Nanobody design against a DUF1801 domain-containing protein

The target is a DUF1801 domain-containing protein from a Flavobacteriales bacterium, and the sequence may cover just one domain.

Target sequence: MLRTMPGTKPEGRPAVEAWITRVKPELQPIAYCIDALILEALPDVVCTVKWNVPFYGLRGQGWIVSVNAFNAHVKLLFFDGPKLTPTLPVGKGNNAIDYRSLEDVDEKQVKAWLKQAEKLPGWLKVEQGM

Starting nanobody: QVQLVETGGGSVQAGDSLTLSCAASERTDNFDVLGWYRQVPGKEREPVAALFIFGDFANYADSVEGRFTISRDNAKNTMYLRMSSLKPEDTAVYYCAAMSRSSETLEYDYWGQGTQVTVSS

Predicted complex (target, then binder):
């Protein structure tokens, strides 16, 4: 499992870190893991929490992924998910993957999806002042 | 220009159920996010529920989780907030909101005018 490097703080970090502390304890390791993978794969990522959902995006582009926590799983959703290879296993138009344990997280695959998504428009626009 | 109109508010007793409706001037599939907010006079408007059309799931404020359900009927251009086990602290003006697919920001584009819900002990 990759960790967030000390001293590296993309914009919006306090809100996402606070959100993770409110995730159910049994799911927090998954949420931390997914957050760390996003930061590693997308070094210029900005993030925010809206509607109690973390969003991760790129300035001058759109929002690339969102993360949500439910009763028994963490959902990683890609806004351009239908365009990614291999096909995502769940979600509307195959745009998401659900993790029920830390062992379910294939870190190499997650980073590969993120690097593909980085080159796609995303959802909405991330303004420069984010 | 999208119009949103809330109905179904009223006065009820603690423990009762109430369903709010929000009629939109176009199909709910034309939006990315649908939501309900509430406001007590003198306080900021607070989120209650959001329905994410792009992901077909909903989130709720901690204070209402397990008691409230957001839903929609695309054929009727309507979203709903089903409220059960109502408490006096749920007393507020309830607003529906929608984010257009043409939106450029993480903000709702359209808001209704609100409907009063009053819950007596």
């Amino acid at each position: 499992m990759l960790r967030t490097m000390p001293g590296t703080k993309p914009e919006g970090r306090p809100a996402v870190e606070a959100w993770i502390t409110r995730v159910k304890p049994e799911l927090q390791p998954i949420a931390y893991c997914i957050d760390a993978l996003i930061l590693e794969a997308l070094p210029d990522v900005v993030c925010t929490v809206k509607w109690n959902v973390p969003f991760y995006g790129l300035r001058g582009q759109g929002w690339i992924v969102s993360v949500n926590a439910f009763n028994a799983h963490v959902k990683l959703l890609f806004f351009d998910g239908p365009k990614l290879t291999p096909t995502l296993p769940v979600g509307k138009g195959n745009n998401a993957i659900d993790y029920r344990s830390l062992e379910d997280v294939d870190e190499k695959q997650v980073k590969a999806w993120l690097k593909q998504a980085e080159k796609l428009p995303g959802w909405l626009k991330v303004e420069q002042g984010m | 220009q999208v119009q949103l109109v809330e109905t179904g508010g009223g006065s009820v007793q603690a423990g009762d159920s109430l369903t709010l409706s929000c009629a939109a001037s176009e199909r709910t599939d034309n939006f990315d996010v649908l939501g309900w907010y509430r406001q007590v006079p003198g306080k900021e408007r607070e989120p209650v529920a959001a329905l994410f059309i792009f992901g077909d799931f909903a989130n709720y404020a901690d204070s209402v989780e397990g008691r409230f359900t957001i839903s929609r009927d695309n054929a009727k251009n309507t979203m709903y907030l089903r409220m059960s086990s109502l408490k006096p602290e749920d007393t507020a003006v309830y607003y529906c909101a929608a984010m257009s697919r043409s939106s450029e920001t993480l903000e709702y584009d359209y808001w209704g005018q609100g409907t009063q819900v009053t819950v007596s002990s």

The target's site combines strand residues, including K50, V53, F55, W63, N68, K75 and L77, with loop residues such as W51, F70, F79, K92 and W123 to K125. Numbering is sequential along each chain and follows no antibody scheme.

All structures and binding changes here are computed predictions, not measurements. Each round makes one swap in the binder and compares it with the parent sequence, the best design so far.

1. Q: Binder L106 in CDR3 rests against target K50, W51, F55, W63, W123 and L124, and its backbone hydrogen-bonds to K50. Does L106N bring about stronger binding than that of the starting design? A: No, predicted binding weakens sharply, and no reliable complex emerges. A polar amide probably suits this largely hydrophobic pocket poorly.

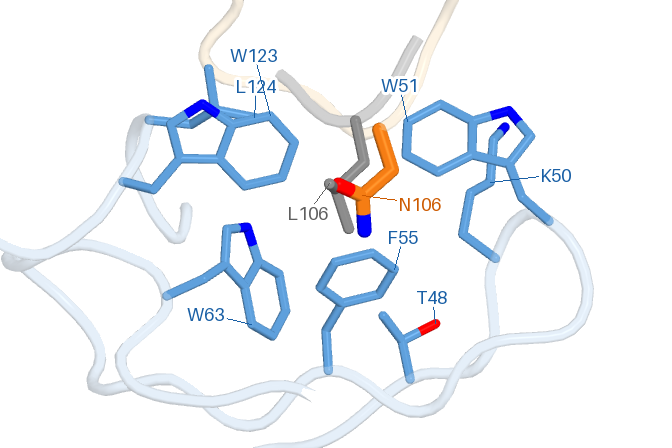
L106N overlaid on the parent's pose near target W51, F55 and W63, with the old side chain gray, the new one orange and target residues blue. Only one of the repeated predictions is pictured each time, with dashes for its possible hydrogen bonds; some don't hold up in repeat predictions, and the text doesn't count them.

2. Q: Binder M99 in CDR3 lies against target W51, W123 and L124. How does M99L alter the way the binder recognises the target? A: Predicted recognition improves, and M99L enters the parent sequence. Leucine keeps both tryptophan contacts while giving up L124. Being less flexible than methionine, it may settle against the rings at less cost.

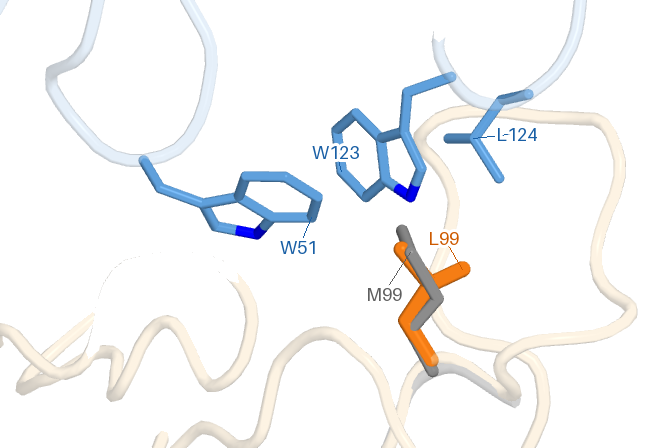
M99L with target W51, W123 and L124.

3. Q: Binder D32 in CDR1 touches target W123 and hydrogen-bonds to it. What's the likely effect of D32L? A: Likely a large loss in binding, with no dependable pose. Leucine cannot accept a hydrogen bond, so this edge of the tryptophan seems to need a polar partner.

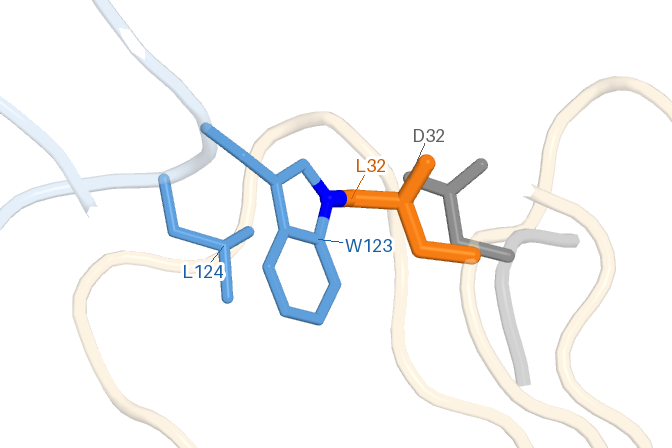
D32L with target W123 and L124.

4. Q: Binder Y108 in CDR3 leans on target W51 and hydrogen-bonds to it. True or false: with Y108F, the binder no longer binds the target as well as the parent sequence. A: True, it is predicted to bind less well. The ring still meets W51, but the hydrogen bond goes with the hydroxyl. Binder Y37 bonds to W51 instead, apparently without making up the loss.

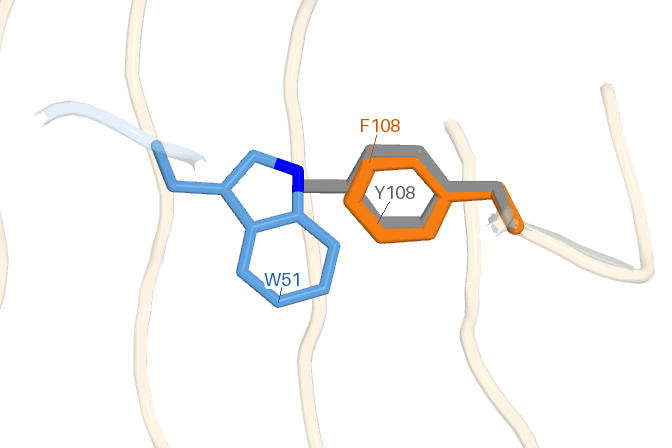
Y108F with target W51.

5. Q: Binder T105 in CDR3 only grazes target L124 and E127. Would T105K help or hurt the interaction? A: Help, the model predicts, so T105K is carried forward. The lysine merely brushes L124. Binder F54 and L106 gain contact with target F55, while binder A50 leaves target W51 and binder E107 loses its salt bridge to target K50. These mixed shifts do not clearly explain the gain.

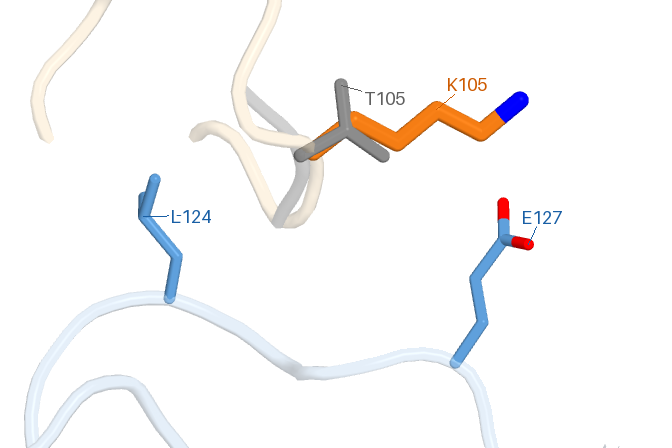
T105K with target L124 and E127.

6. Q: Binder F54 in CDR2 nestles among target F55, L77, F79 and W123, with a backbone hydrogen bond to N95. Does F54E bring about stronger binding than that of the parent sequence? A: No, computed binding is far weaker. Glutamate only skims target K92 and N95, and binder I53 loses its backbone bond to K92. A charged group is presumably a poor substitute for a ring on this nonpolar patch.

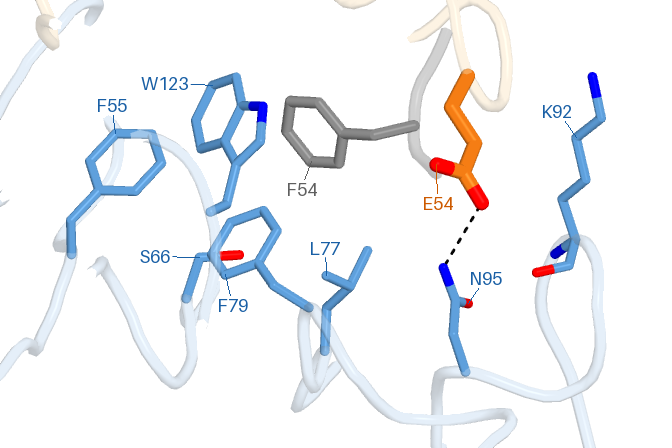
F54E with target F55, L77, F79, K92, N95 and W123.

7. Q: Binder G55 in CDR2 has only a faint contact with target L77. How does G55R alter recognition? A: Modelled recognition worsens. Arginine reaches target L77 and F79, but binder F54 loses target F55 and L77, and the bond from binder I53 to target K92 disappears. Despite some new contacts elsewhere, the long side chain seems to crowd out its neighbour.

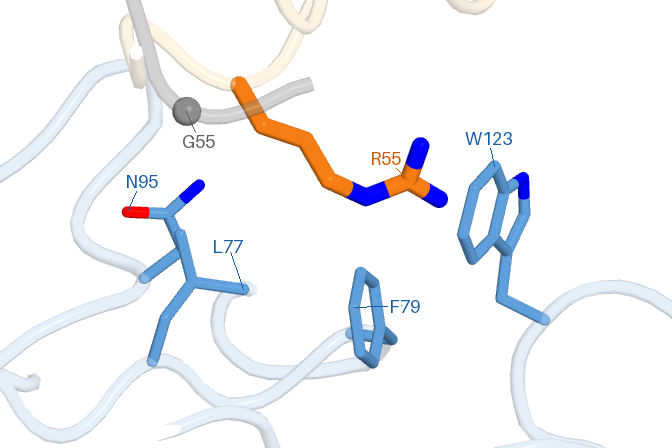
G55R with target L77, F79, N95 and W123.

8. Q: Binder L106 still fills the pocket of target K50, W51, F55, W63, W123 and L124. What's the likely effect of L106D? A: Likely a severe loss in binding, and the model finds no convincing complex. Even with target K50 nearby, aspartate fares as asparagine does, suggesting that the pocket needs a nonpolar occupant.

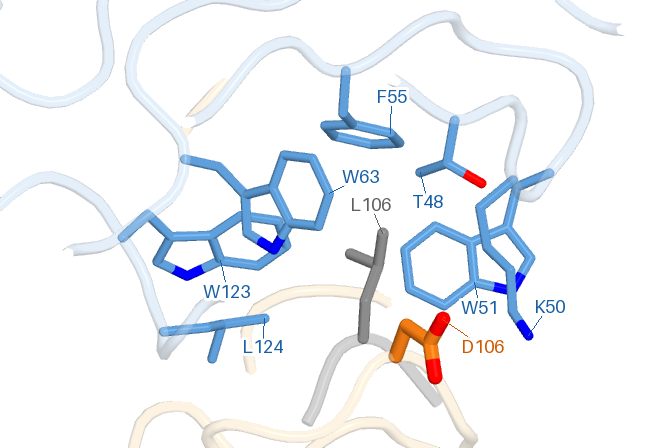
L106D overlaid on the parent's pose near target K50, W51, F55 and W63.

9. Q: Binder E104 in CDR3 lies along target K125, and their backbones share a hydrogen bond. True or false: with E104Q, the binder no longer binds as well as the parent sequence. A: False; it is predicted to bind about as well, and the parent keeps E104. Glutamine holds the backbone bond but loses the packing, while binder D56 picks up target K92. The negative charge appears dispensable.

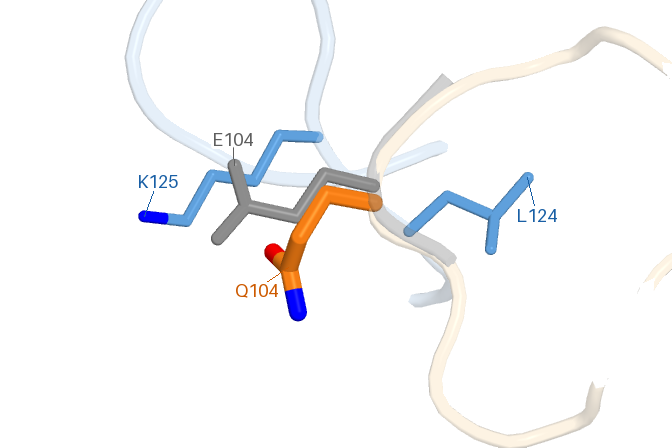
E104Q with target L124 and K125.

10. Q: Binder L99 sits against target W51 and W123. Would L99I help or hurt the interaction? A: Hurt, and badly, in the prediction. Isoleucine touches both tryptophans and binder Y37 gains a bond to W51, but binder V33 loses W51 and binder F54 loses target F55. Branching next to the backbone, which leucine and methionine both lack, may disturb the surrounding fit.

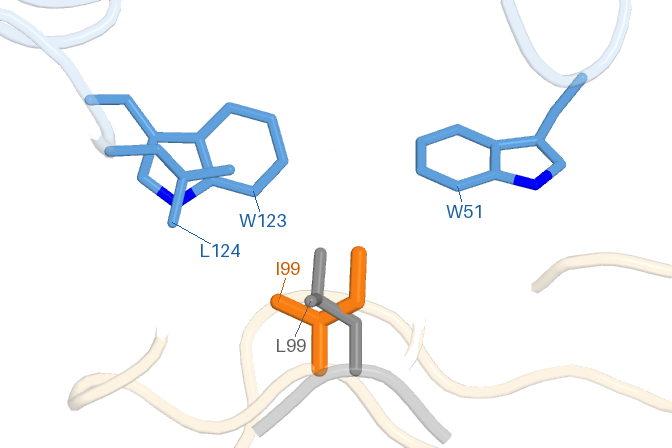
L99I with target W51, W123 and L124.

11. Q: Binder V33 in CDR1 touches both target W51 and W123. Does V33S bring about stronger binding than that of the parent sequence? A: No, expected binding falls steeply, with no trustworthy pose. Small, polar serine probably cannot supply the hydrophobic surface that links the two rings.

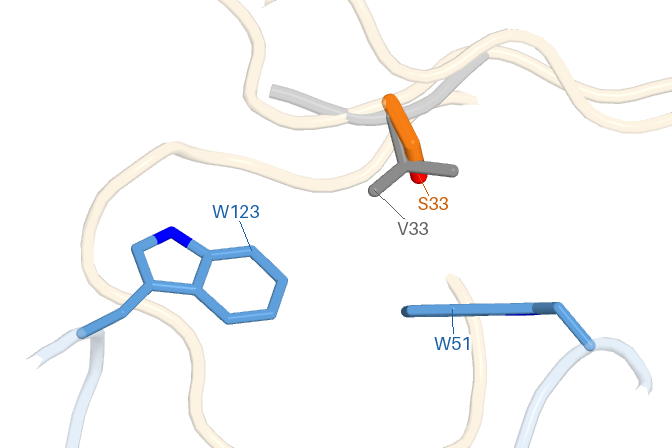
V33S overlaid on the parent's pose near target W51 and W123.

12. Q: Binder F54 covers target F55, L77, F79 and W123 and bonds to N95 through its backbone. How does F54T alter recognition? A: Predicted recognition worsens, though less than with glutamate. Threonine keeps only the N95 bond. Binder F52 gains target F55, but binder I53 and F57 lose target K92 and K75 respectively. Threonine is likely too small to cover the patch, yet carries no charge into it.

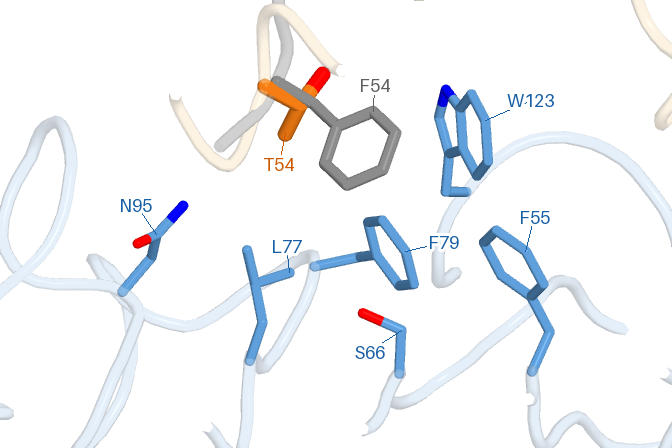
F54T with target F55, L77, F79, N95 and W123.

13. Q: Binder A58 in CDR2 hardly reaches target F70. What's the likely effect of A58L? A: Likely a large loss in binding. Leucine only brushes target N68 and F70. Binder F57 trades target N68 for L77, binder F54 loses target F55, and binder I53 loses its bond to target K92. The added bulk may distort CDR2.

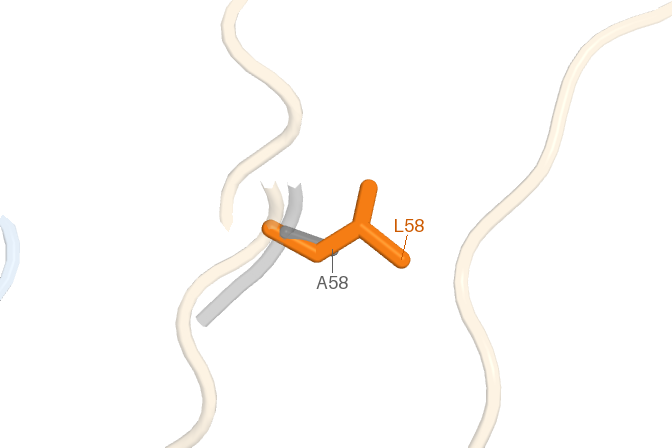
A58L, with no target residue close enough to be drawn.

14. Q: Binder D32 both contacts and hydrogen-bonds to target W123. True or false: with D32N, the binder no longer binds as well as the parent sequence. A: True, modelled binding is weaker, though the drop is smaller than with leucine. Asparagine stays against W123 without the hydrogen bond, and binder V33 loses touch with that ring. The carboxylate is probably the better acceptor here.

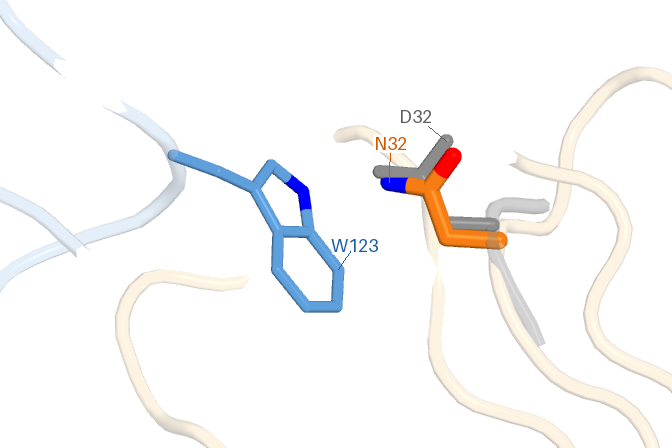
D32N with target W123.

15. Q: Binder V33 bridges target W51 and W123. Would V33K help or hurt the interaction? A: It is predicted to hurt greatly, leaving no credible complex. Lysine brings length and charge to what looks like a snug space. Together with serine, this suggests a need for a compact, nonpolar side chain.

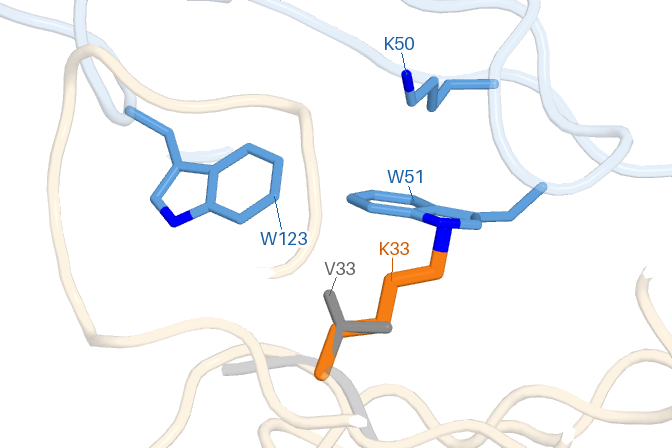
V33K overlaid on the parent's pose near target K50, W51 and W123.

16. Q: Binder F57 in CDR2 rests on target N68, F70 and K75. Does F57Y bring about stronger binding than that of the parent sequence? A: Yes, stronger binding is predicted, and F57Y joins the parent. Tyrosine keeps the same partners. Its hydroxyl may suit these partly polar surroundings, but no new hydrogen bond appears to confirm that.

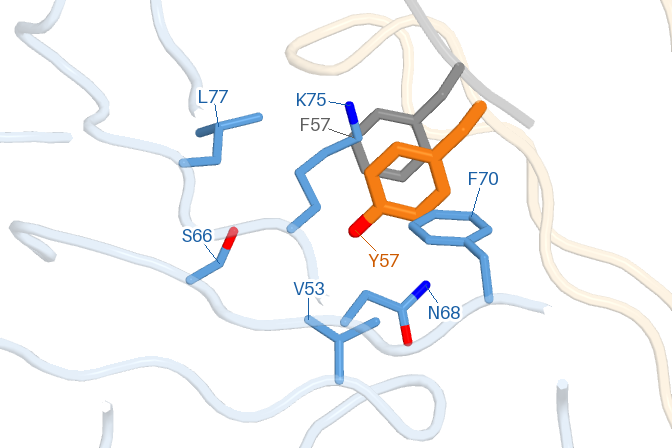
F57Y with target N68, F70 and K75.

17. Q: Binder Y108 now rests on target W51 without a clear hydrogen bond. How does Y108L alter recognition? A: Computed recognition worsens. Leucine still touches W51, and binder Y37 again bonds to that residue. Both replacements lack tyrosine's hydroxyl, which may matter even though its bond is not consistently seen.

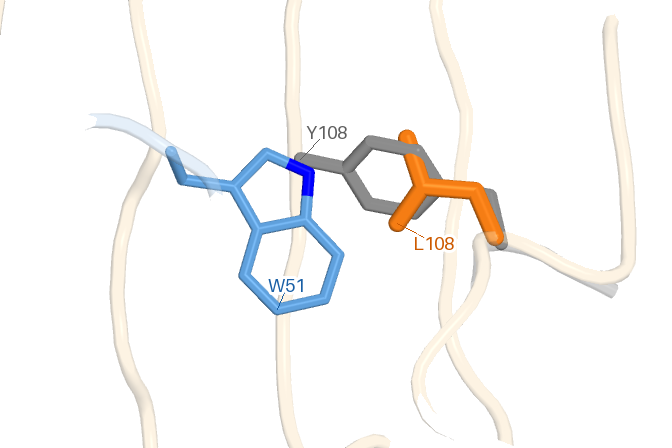
Y108L with target W51.

18. Q: Binder F52 in CDR2 presses on target W51 and V53. What's the likely effect of F52S? A: Likely a major loss in binding. Serine makes no lasting target contact. Binder I53 and F54 lose their backbone bonds to target K92 and N95, and F54 also leaves target F55. The large ring probably both covers the target and braces CDR2.

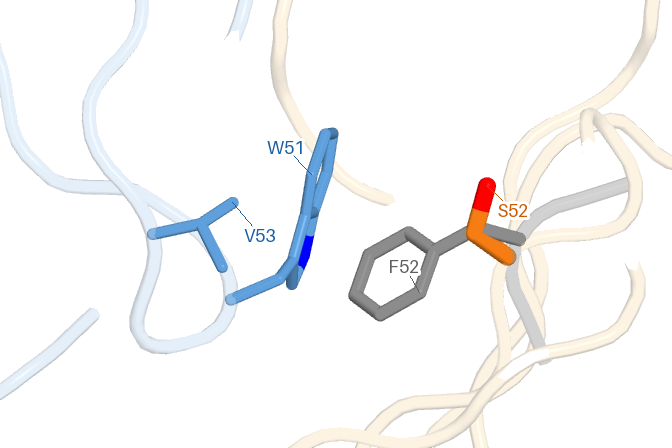
F52S with target W51 and V53.

The best design carries M99L/T105K/F57Y and is predicted to bind far better than the start, with a confidently modelled interface.

Final nanobody: QVQLVETGGGSVQAGDSLTLSCAASERTDNFDVLGWYRQVPGKEREPVAALFIFGDYANYADSVEGRFTISRDNAKNTMYLRMSSLKPEDTAVYYCAALSRSSEKLEYDYWGQGTQVTVSS

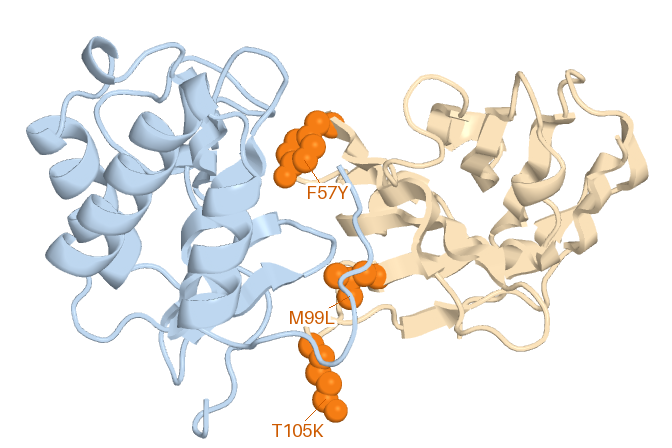
The final complex, with the target pale blue, the binder pale orange and side chains that differ from the start as orange spheres.

So what does this target want from a binder? The predictions favor hydrophobic side chains gathered around target W51 and W123. On the binder, that means compact valine at 33, leucine at 99, leucine in the pocket at 106 and phenylalanine at 52. A second phenylalanine at 54 covers the patch around target L77 and F79.

Polar groups are favored at the margins: binder D32 bonding to target W123, Y108 beside target W51, and Y57 against target N68, F70 and K75. Lysine is preferred to threonine at binder 105 for unclear reasons, while 104 accepts glutamate or glutamine. In the final model, binder N59, Y60 and D62 also meet the start of the target chain, M1 to R3, though no round tests them.

The predictions argue against polar or charged swaps at binder 33, 52, 54 and 106, isoleucine at 99, and replacing D32 or Y108 even with close relatives. They also discourage bulk at binder 55 and 58, where larger side chains appear to unsettle the contacts CDR2 already makes.